# Nanobody design against Thermofilum Rpo4

The target was DNA-directed RNA polymerase subunit Rpo4 from Thermofilum sp.

Target sequence: MAHASVSAGCPAVTYISRGLNTLPGSGGSPMKVLNERLVPLPVVARILEEESRKRELSSIEAITLEYAKKFSKFAADDAEELLNELESAGLPTEVAVQIVNVAPETEAELRTILAPLSRTFTADDIKRILSLVIKYKRKEVE

Starting nanobody, numbered sequentially rather than by an antibody scheme: DVQLQESGGGLVQAGGSLRLSCAASGSDDIINNMGWWRQAPGKEREFVARIGAFGGAELADSVKGRFTISIDSAENTLALQMNRLKPEDTAVYYCFAVAGRLYWGQGTQVTVSS

Modelled complex:
Amino acid sequence: MAHASVSAGCPAVTYISRGLNTLPGSGGSPMKVLNERLVPLPVVARILEEESRKRELSSIEAITLEYAKKFSKFAADDAEELLNELESAGLPTEVAVQIVNVAPETEAELRTILAPLSRTFTADDIKRILSLVIKYKRKEVE
Amino acid sequence: DVQLQESGGGLVQAGGSLRLSCAASGSDDIINNMGWWRQAPGKEREFVARIGAFGGAELADSVKGRFTISIDSAENTLALQMNRLKPEDTAVYYCFAVAGRLYWGQGTQVTVSS
Repeated sequence: MAHASVSAGCPAVTYISRGLNTLPGSGGSPMKVLNERLVPLPVVARILEEESRKRELSSIEAITLEYAKKFSKFAADDAEELLNELESAGLPTEVAVQIVNVAPETEAELRTILAPLSRTFTADDIKRILSLVIKYKRKEVE
Repeated sequence: DVQLQESGGGLVQAGGSLRLSCAASGSDDIINNMGWWRQAPGKEREFVARIGAFGGAELADSVKGRFTISIDSAENTLALQMNRLKPEDTAVYYCFAVAGRLYWGQGTQVTVSS
């Protein structure tokens, strides 16, 4: 996921966007991050593809891009939309991003991802979340 | 954050076996997936295998039937059993883990001599 994103081999390059400044990471010395955004794999792929047109990617960045391209389940725009809907449904960003990356198809898969939250999710909650995932997966089939 | 410690690389004769291990530590985060990626000199980087929290394993076609991937979830330790090794398997093998973020190990060299 997002964390999967641009963190390999250099300081984590993650953006947090909550109306605050965004601070991209860079290779080299550790740096203070004022803003960090967790982004799902399709967004990672978009970011690294854009960077690859401007400069040569590091070995870790290149492997990360290949990983993101191989395992993304959505186009970047759809991944961002799904992420926003999951966050609006009350899920923490870290969990929402995992859902976008995994694209669970069953209640059991989704409940495994949700387990760290130590919250009770009703059957209706689970069905609602799965419906969002399925909605965006069907857009990508064609 | 998760730290990945790889071990088990080395030199082996063709037809031989090696077992790579990757231990994950440093976080209480649930690891959704772990796996291996490799890169041989002068070749494109290649996915090798991954295994998810749901127990499903996915292997690249080039290693199916020869490699087996497993994870000890209690130890957060990933293993890749590599049998019937070929010179073409020579590469740096990178462990990865997905636990909210994608983490990469530093790589371990596997060299298969003919």

Every structure and binding outcome described here was predicted by computation, not measured.

## 1. A99N

The first mutant changed the binder's A99, a CDR3 residue that only grazed target Q98. The substitution was predicted to strengthen binding. N99 also made little contact with Q98, although binder F54 gained packing against target I113. The contacts offered no clear explanation, but this mutant became the reference, the best design so far.

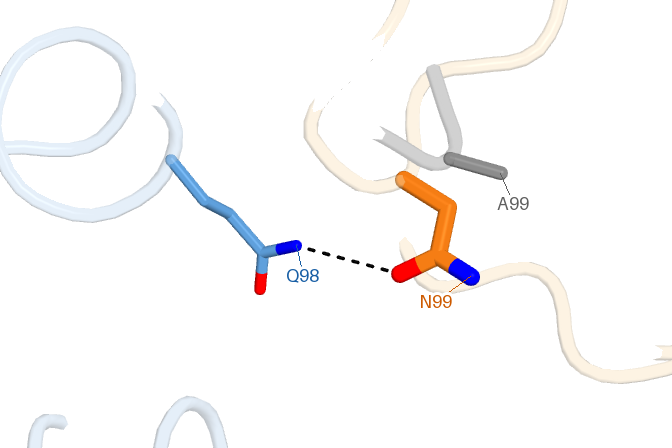
A99N near target Q98, with the old side chain gray, the new one orange and target residues blue. Dashes in these pictures mark polar contacts in a single prediction; some don't hold up in repeat predictions, and the text doesn't count them.

## 2. R50A

The binder's R50, in CDR2, lay against target F71 and near the like charge of target K73. With R50A, the model suggested a less avid binder. Alanine still touched F71, but the nanobody shifted, its W37 losing target K70 as its E58 formed a salt bridge to that lysine. Arginine's role in seating the binder apparently outweighed any repulsion, and R50 stayed.

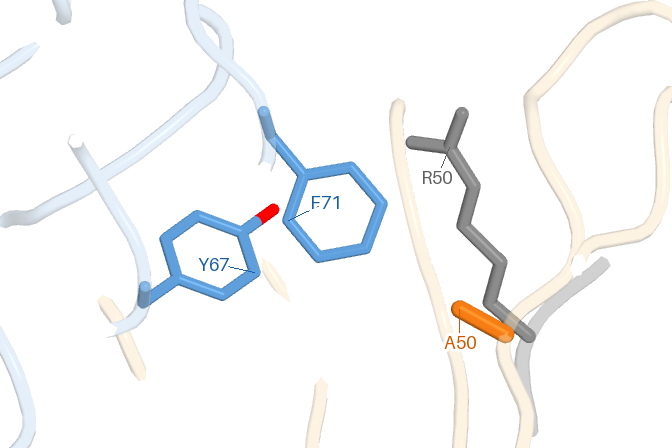
R50A with target Y67 and F71.

## 3. F54M and R101S

Binder F54, in CDR2, covered target V102, E109, T112 and I113, while binder R101, in CDR3, touched target L38 and formed a salt bridge with target E94. Together, F54M and R101S made for a worse predicted binder. The nanobody moved, and neither new residue held a steady contact. Losing either the packing or the charge pair could have been responsible. The reference was retained.

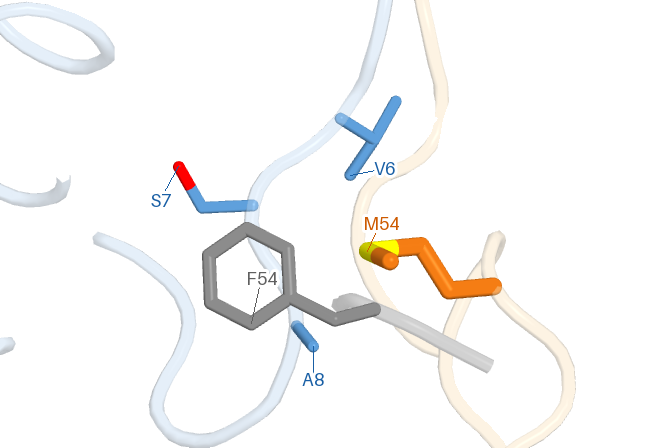
F54M near target V6, S7 and A8, with the old binder laid onto the new pose.

## 4. F54K, F96I and V98F

This mutant changed binder F54 again, along with CDR3 residues F96, which rested against target Y67, and V98, which brushed it. The substitutions weakened predicted binding greatly. The model could not place the mutant reliably, so its contacts were unknown. A charge on a partly nonpolar patch or disrupted packing around Y67 might have contributed, and none of the changes was kept.

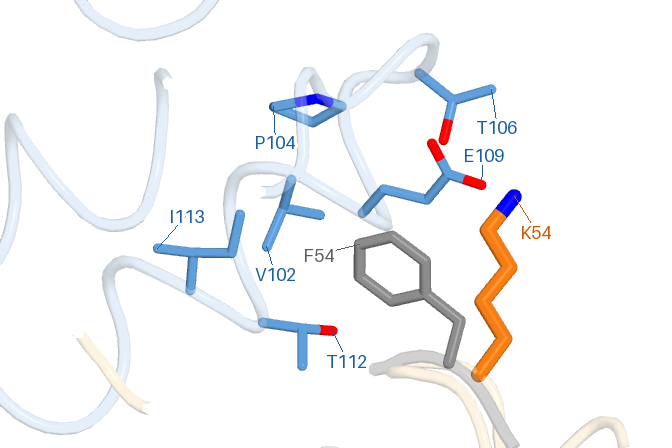
F54K near target V102, E109, T112 and I113, with the mutant laid onto the earlier design's pose.

## 5. G100F

Binder G100, in CDR3, made only glancing contact with target E94, V97, Q98 and N101. With G100F, the nanobody was expected to bind far more avidly. The ring settled against target L38, E94, V97 and Q98, and the backbones of binder residues 99 and 100 hydrogen-bonded to target N101. Binder L102 also gained target L41. The ring probably filled a surface that glycine had left bare, and this mutant became the reference.

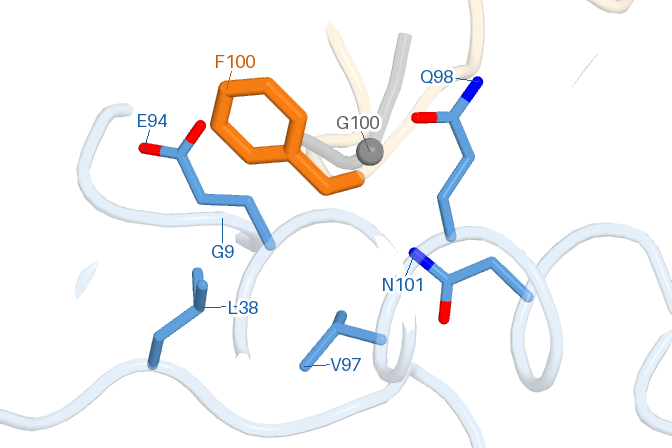
G100F with target L38, E94, V97, Q98 and N101.

## 6. R50W

In the new reference, binder R50 still leaned on target F71. R50W made for a much worse binder in the prediction. Tryptophan touched F71 too, but the nanobody was displaced: its F47 lost F71, its F100 lost target V97, and its N99 lost the hydrogen bond to target N101. The rigid ring probably fitted poorly where a flexible arginine had lain. R50 was kept.

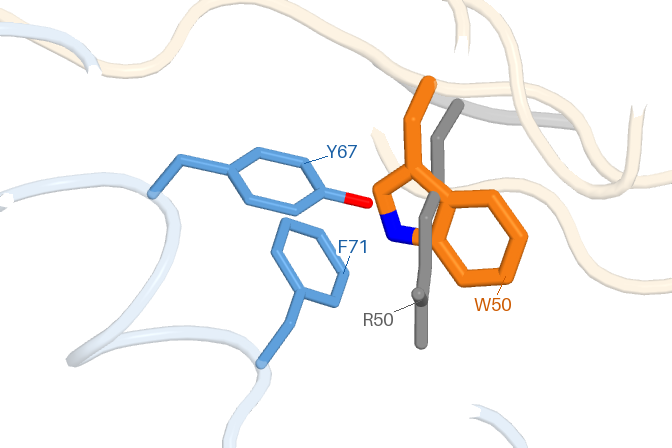
R50W with target Y67 and F71.

## 7. D29S, N32S and N33R

In the binder's CDR1, D29 had no steady contact, N32 hydrogen-bonded to target Q98 and lay against it and target V102, and N33 grazed V102. The three substitutions strengthened predicted binding.

R33 formed a salt bridge with target E109 and a hydrogen bond to the V102 backbone. S32 preserved the bond to Q98, while S29 lightly touched Q98 and target P116. As the nanobody resettled, its I30 gained a backbone bond to Q98 and packing against target T112. The new polar network was a plausible cause, though no substitution was tested alone. All three entered the reference.

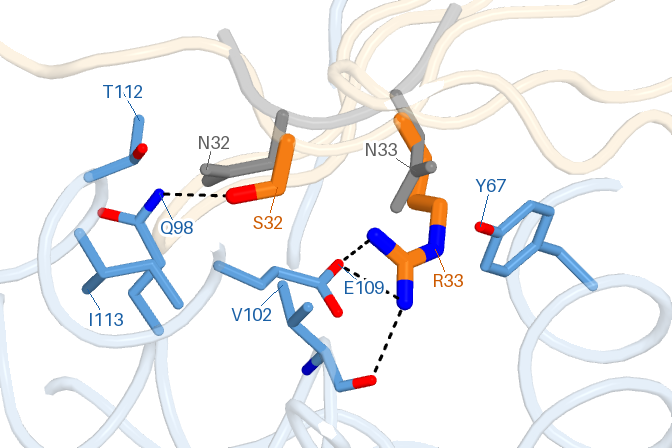
N32S and N33R with target Q98, V102, E109 and T112.

## 8. F100G

This mutant restored glycine at binder position 100, where phenylalanine had covered target L38, E94, V97 and Q98. With F100G, the binder was predicted to bind far less avidly. The glycine backbone bonded to target T14 instead of N101, and binder I30 lost its hold on target Q98, T112 and P116. The ring therefore seemed to anchor the wider interface, and the reference kept it.

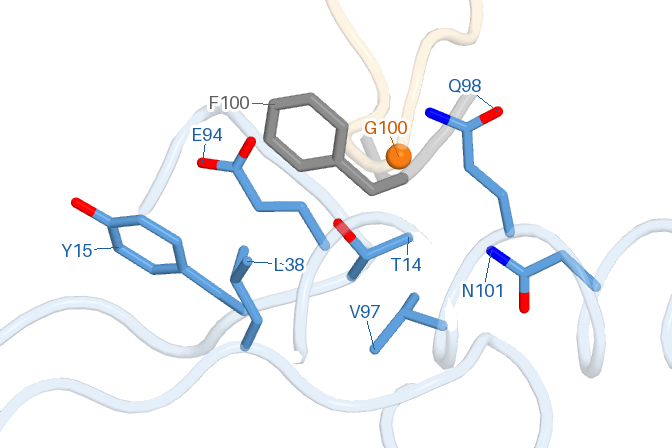
F100G with target T14, L38, E94, V97, Q98 and N101.

## 9. R50V

By this stage, binder R50 hydrogen-bonded to target Y67 as well as touching target F71. R50V made for a worse modelled binder. Valine retained the F71 contact but could not supply the hydrogen bond, suggesting that nonpolar packing alone was insufficient. The salt bridge from binder E58 to target K70, also seen with alanine and tryptophan, again failed to compensate. The reference stood.

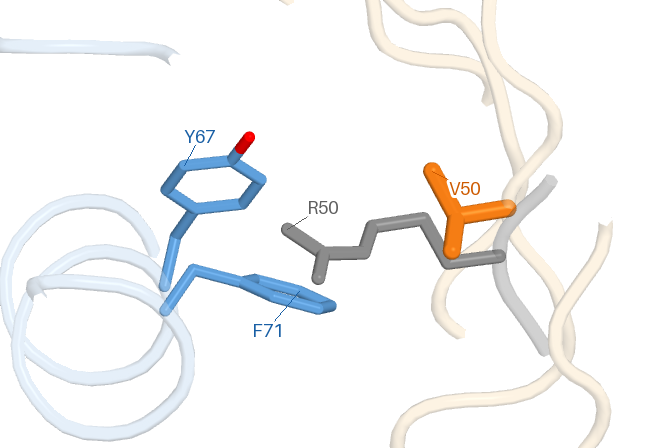
R50V with target Y67 and F71.

## 10. R50S, F54G and F96V

Three binder side chains were shortened: R50, which met target Y67 and F71; F54, which lay on target A108, E109 and T112; and F96, which touched Y67. This sharply weakened predicted binding. V96 still reached Y67, but S50 hardly met F71 and G54 had no steady partner. The nanobody shifted, breaking the links from its S32 to target Q98 and its R33 to E109. Too much supporting bulk had probably gone at once, and the mutant was dropped.

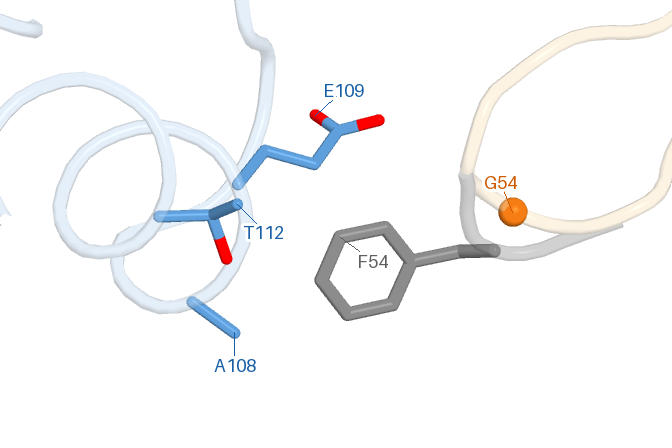
F54G with target A108, E109 and T112.

## 11. S32W, E58K and R101Q

Binder S32 hydrogen-bonded to target Q98 and touched target V102. Binder E58, in CDR2, and R101 only skimmed target F71 and N101, respectively. With S32W, E58K and R101Q, the nanobody was expected to bind much less avidly. No trustworthy arrangement of the complex emerged. Tryptophan may have crowded the space that serine occupied, but the other substitutions could not be ruled out. None was carried forward.

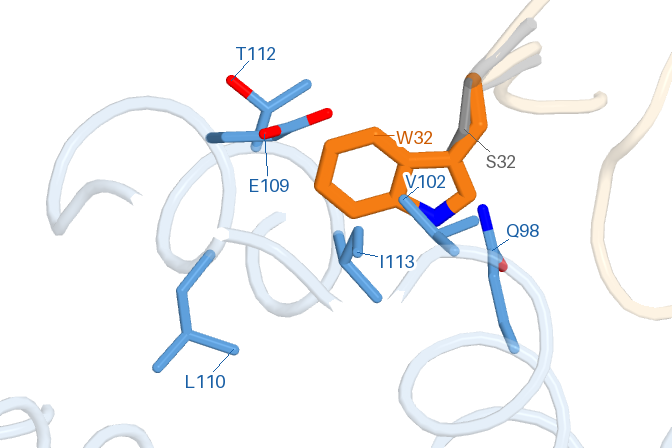
S32W near target Q98, V102, E109 and I113, with the mutant laid onto the earlier design's pose.

## 12. D28T and F54L

Binder D28, in CDR1, brushed target P116, and binder F54 rested on target A108, E109 and T112. D28T and F54L made for a better predicted binder. The nanobody shifted, yet both positions kept the same partners, so the contacts did not explain the gain. Leucine showed that position 54 could pack without a ring. The pair joined the reference together.

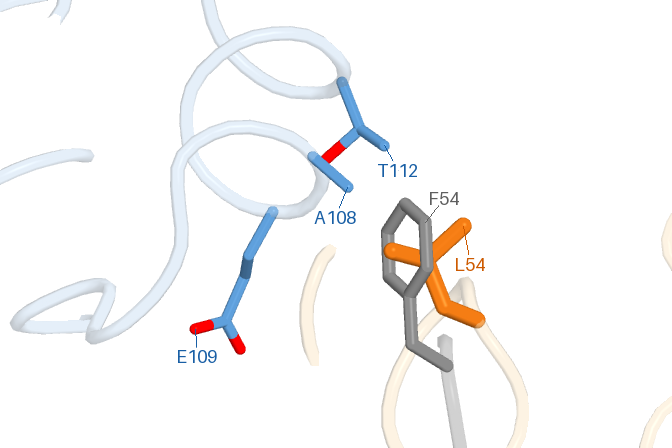
F54L with target A108, E109 and T112.

## 13. S29D and L102I

Binder S29 lightly touched target Q98 and P116, while binder L102, in CDR3, sat against target L41, T64 and Y67. S29D and L102I left predicted binding about unchanged. D29 had no steady contact, I102 kept L41 and Y67 but lost T64, and binder R45 slipped off target A62. These contacts were perhaps dispensable, although opposing effects could have cancelled. The reference did not change.

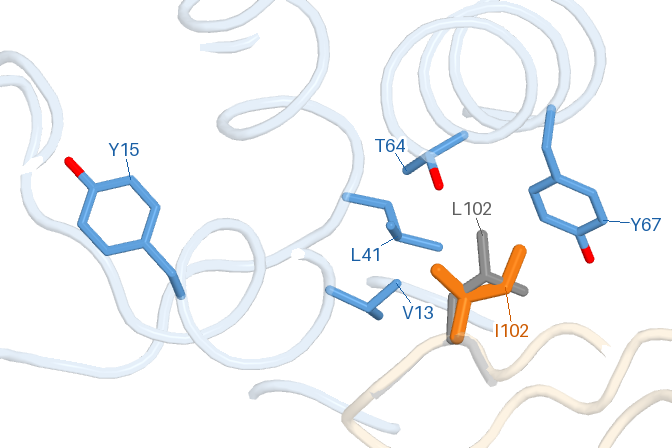
L102I with target L41, T64 and Y67.

## 14. F100L

Binder F100 covered target L38, E94, V97 and Q98, with its backbone bonded to target N101. With F100L, the model pointed to far less avid binding. Leucine kept all those partners, but binder I30 and S32 lost their hydrogen bonds to Q98, and I30 left target T112. A flat ring may have supported the arrangement around Q98 in a way that a branched side chain could not. F100 remained.

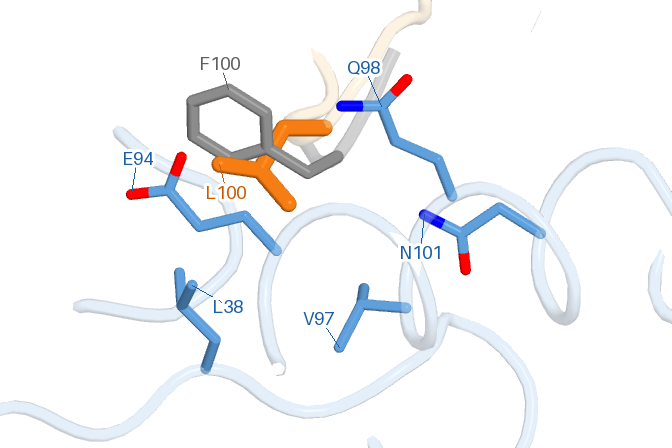
F100L with target L38, E94, V97, Q98 and N101.

## 15. I30M, R33Q and N99A

Binder I30 touched target T112 and P116, binder R33 linked to target E109 and V102, and the backbones of binder I30 and N99 bonded to target Q98 and N101, respectively. I30M, R33Q and N99A made for a worse computed binder. Both backbone bonds survived, but M30 lost T112, Q33 made neither of arginine's polar links, and binder R50 lost its bond to target Y67. The missing salt bridge was a plausible but unisolated cause. The mutant was set aside.

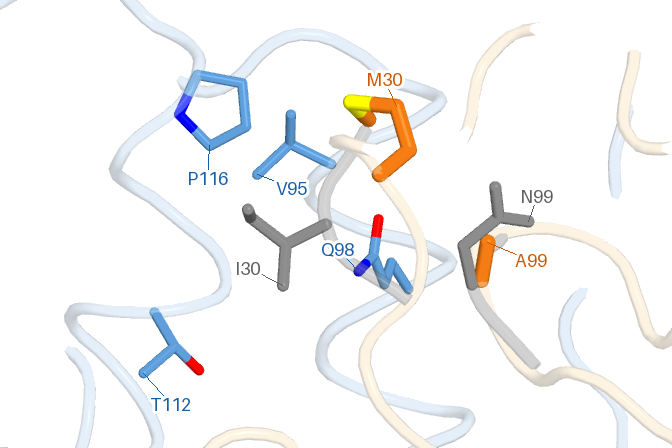
I30M and N99A with target V95, Q98, T112 and P116.

## 16. F100H

Here histidine replaced the binder's F100 over target L38, E94, V97 and Q98. F100H left predicted binding essentially unchanged. Histidine kept the packing and the backbone bond to target N101. Since this more polar ring was tolerated and leucine was not, shape seemed to matter more than hydrophobicity. The reference retained phenylalanine.

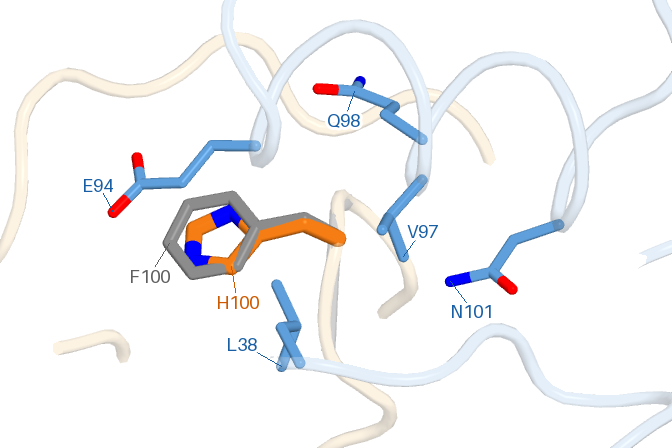
F100H with target L38, E94, V97, Q98 and N101.

## 17. F100W

Tryptophan replaced binder F100 on the same patch of target L38, E94, V97 and Q98. With F100W, the nanobody was expected to bind much as before. The existing contacts held, and binder N99 gained packing against Q98. The site apparently had room for a larger ring without rewarding it, so the reference stayed.

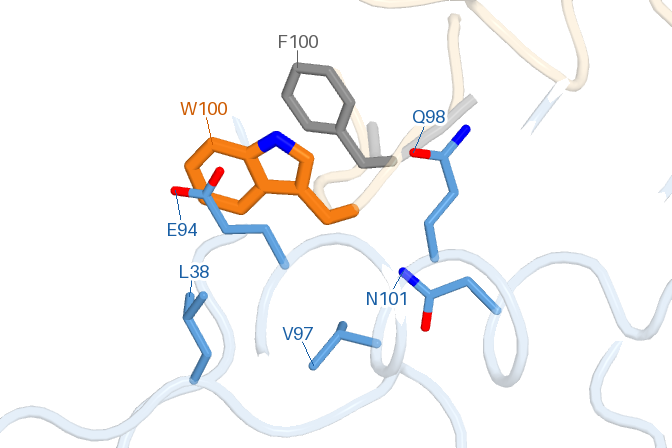
F100W with target L38, E94, V97, Q98 and N101.

## The best design and what the target favored

The best design was mutant 12, carrying D28T, D29S, N32S, N33R, F54L, A99N and G100F. Its interface was modelled with confidence, and it was predicted to bind far better than the starting nanobody.

Final sequence: DVQLQESGGGLVQAGGSLRLSCAASGSTSIISRMGWWRQAPGKEREFVARIGALGGAELADSVKGRFTISIDSAENTLALQMNRLKPEDTAVYYCFAVNFRLYWGQGTQVTVSS

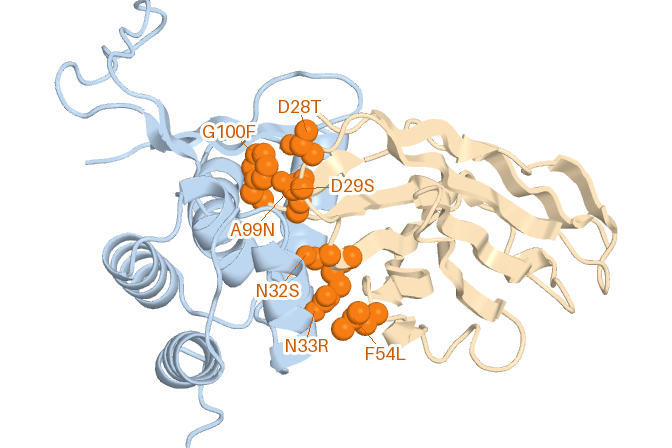
The final complex, with the target pale blue, the binder pale orange and side chains that differ from the start as orange spheres.

The predictions most clearly favored an aromatic ring at binder position 100, over target L38, E94, V97 and Q98. Phenylalanine, histidine and tryptophan served about equally. At binder position 50, they favored arginine, which could both lie against target F71 and hydrogen-bond to target Y67.

Evidence from combined substitutions was less specific. It favored a small hydrogen-bonding residue at binder position 32 for target Q98, arginine at 33 for target E109, and leucine or phenylalanine at 54 against target A108, E109 and T112.

The target's helical face from I60 to F71 was covered by binder W37, R45, F47, F96, V98, L102 and W104, a mostly hydrophobic set. The framework residues among them were never varied, so their importance was inferred from contacts alone.

The predictions argued against glycine or leucine at binder position 100, and against alanine, valine or tryptophan at 50. More tentatively, they disfavored great bulk at 32, loss of the charge at 33, and glycine, lysine or methionine at 54.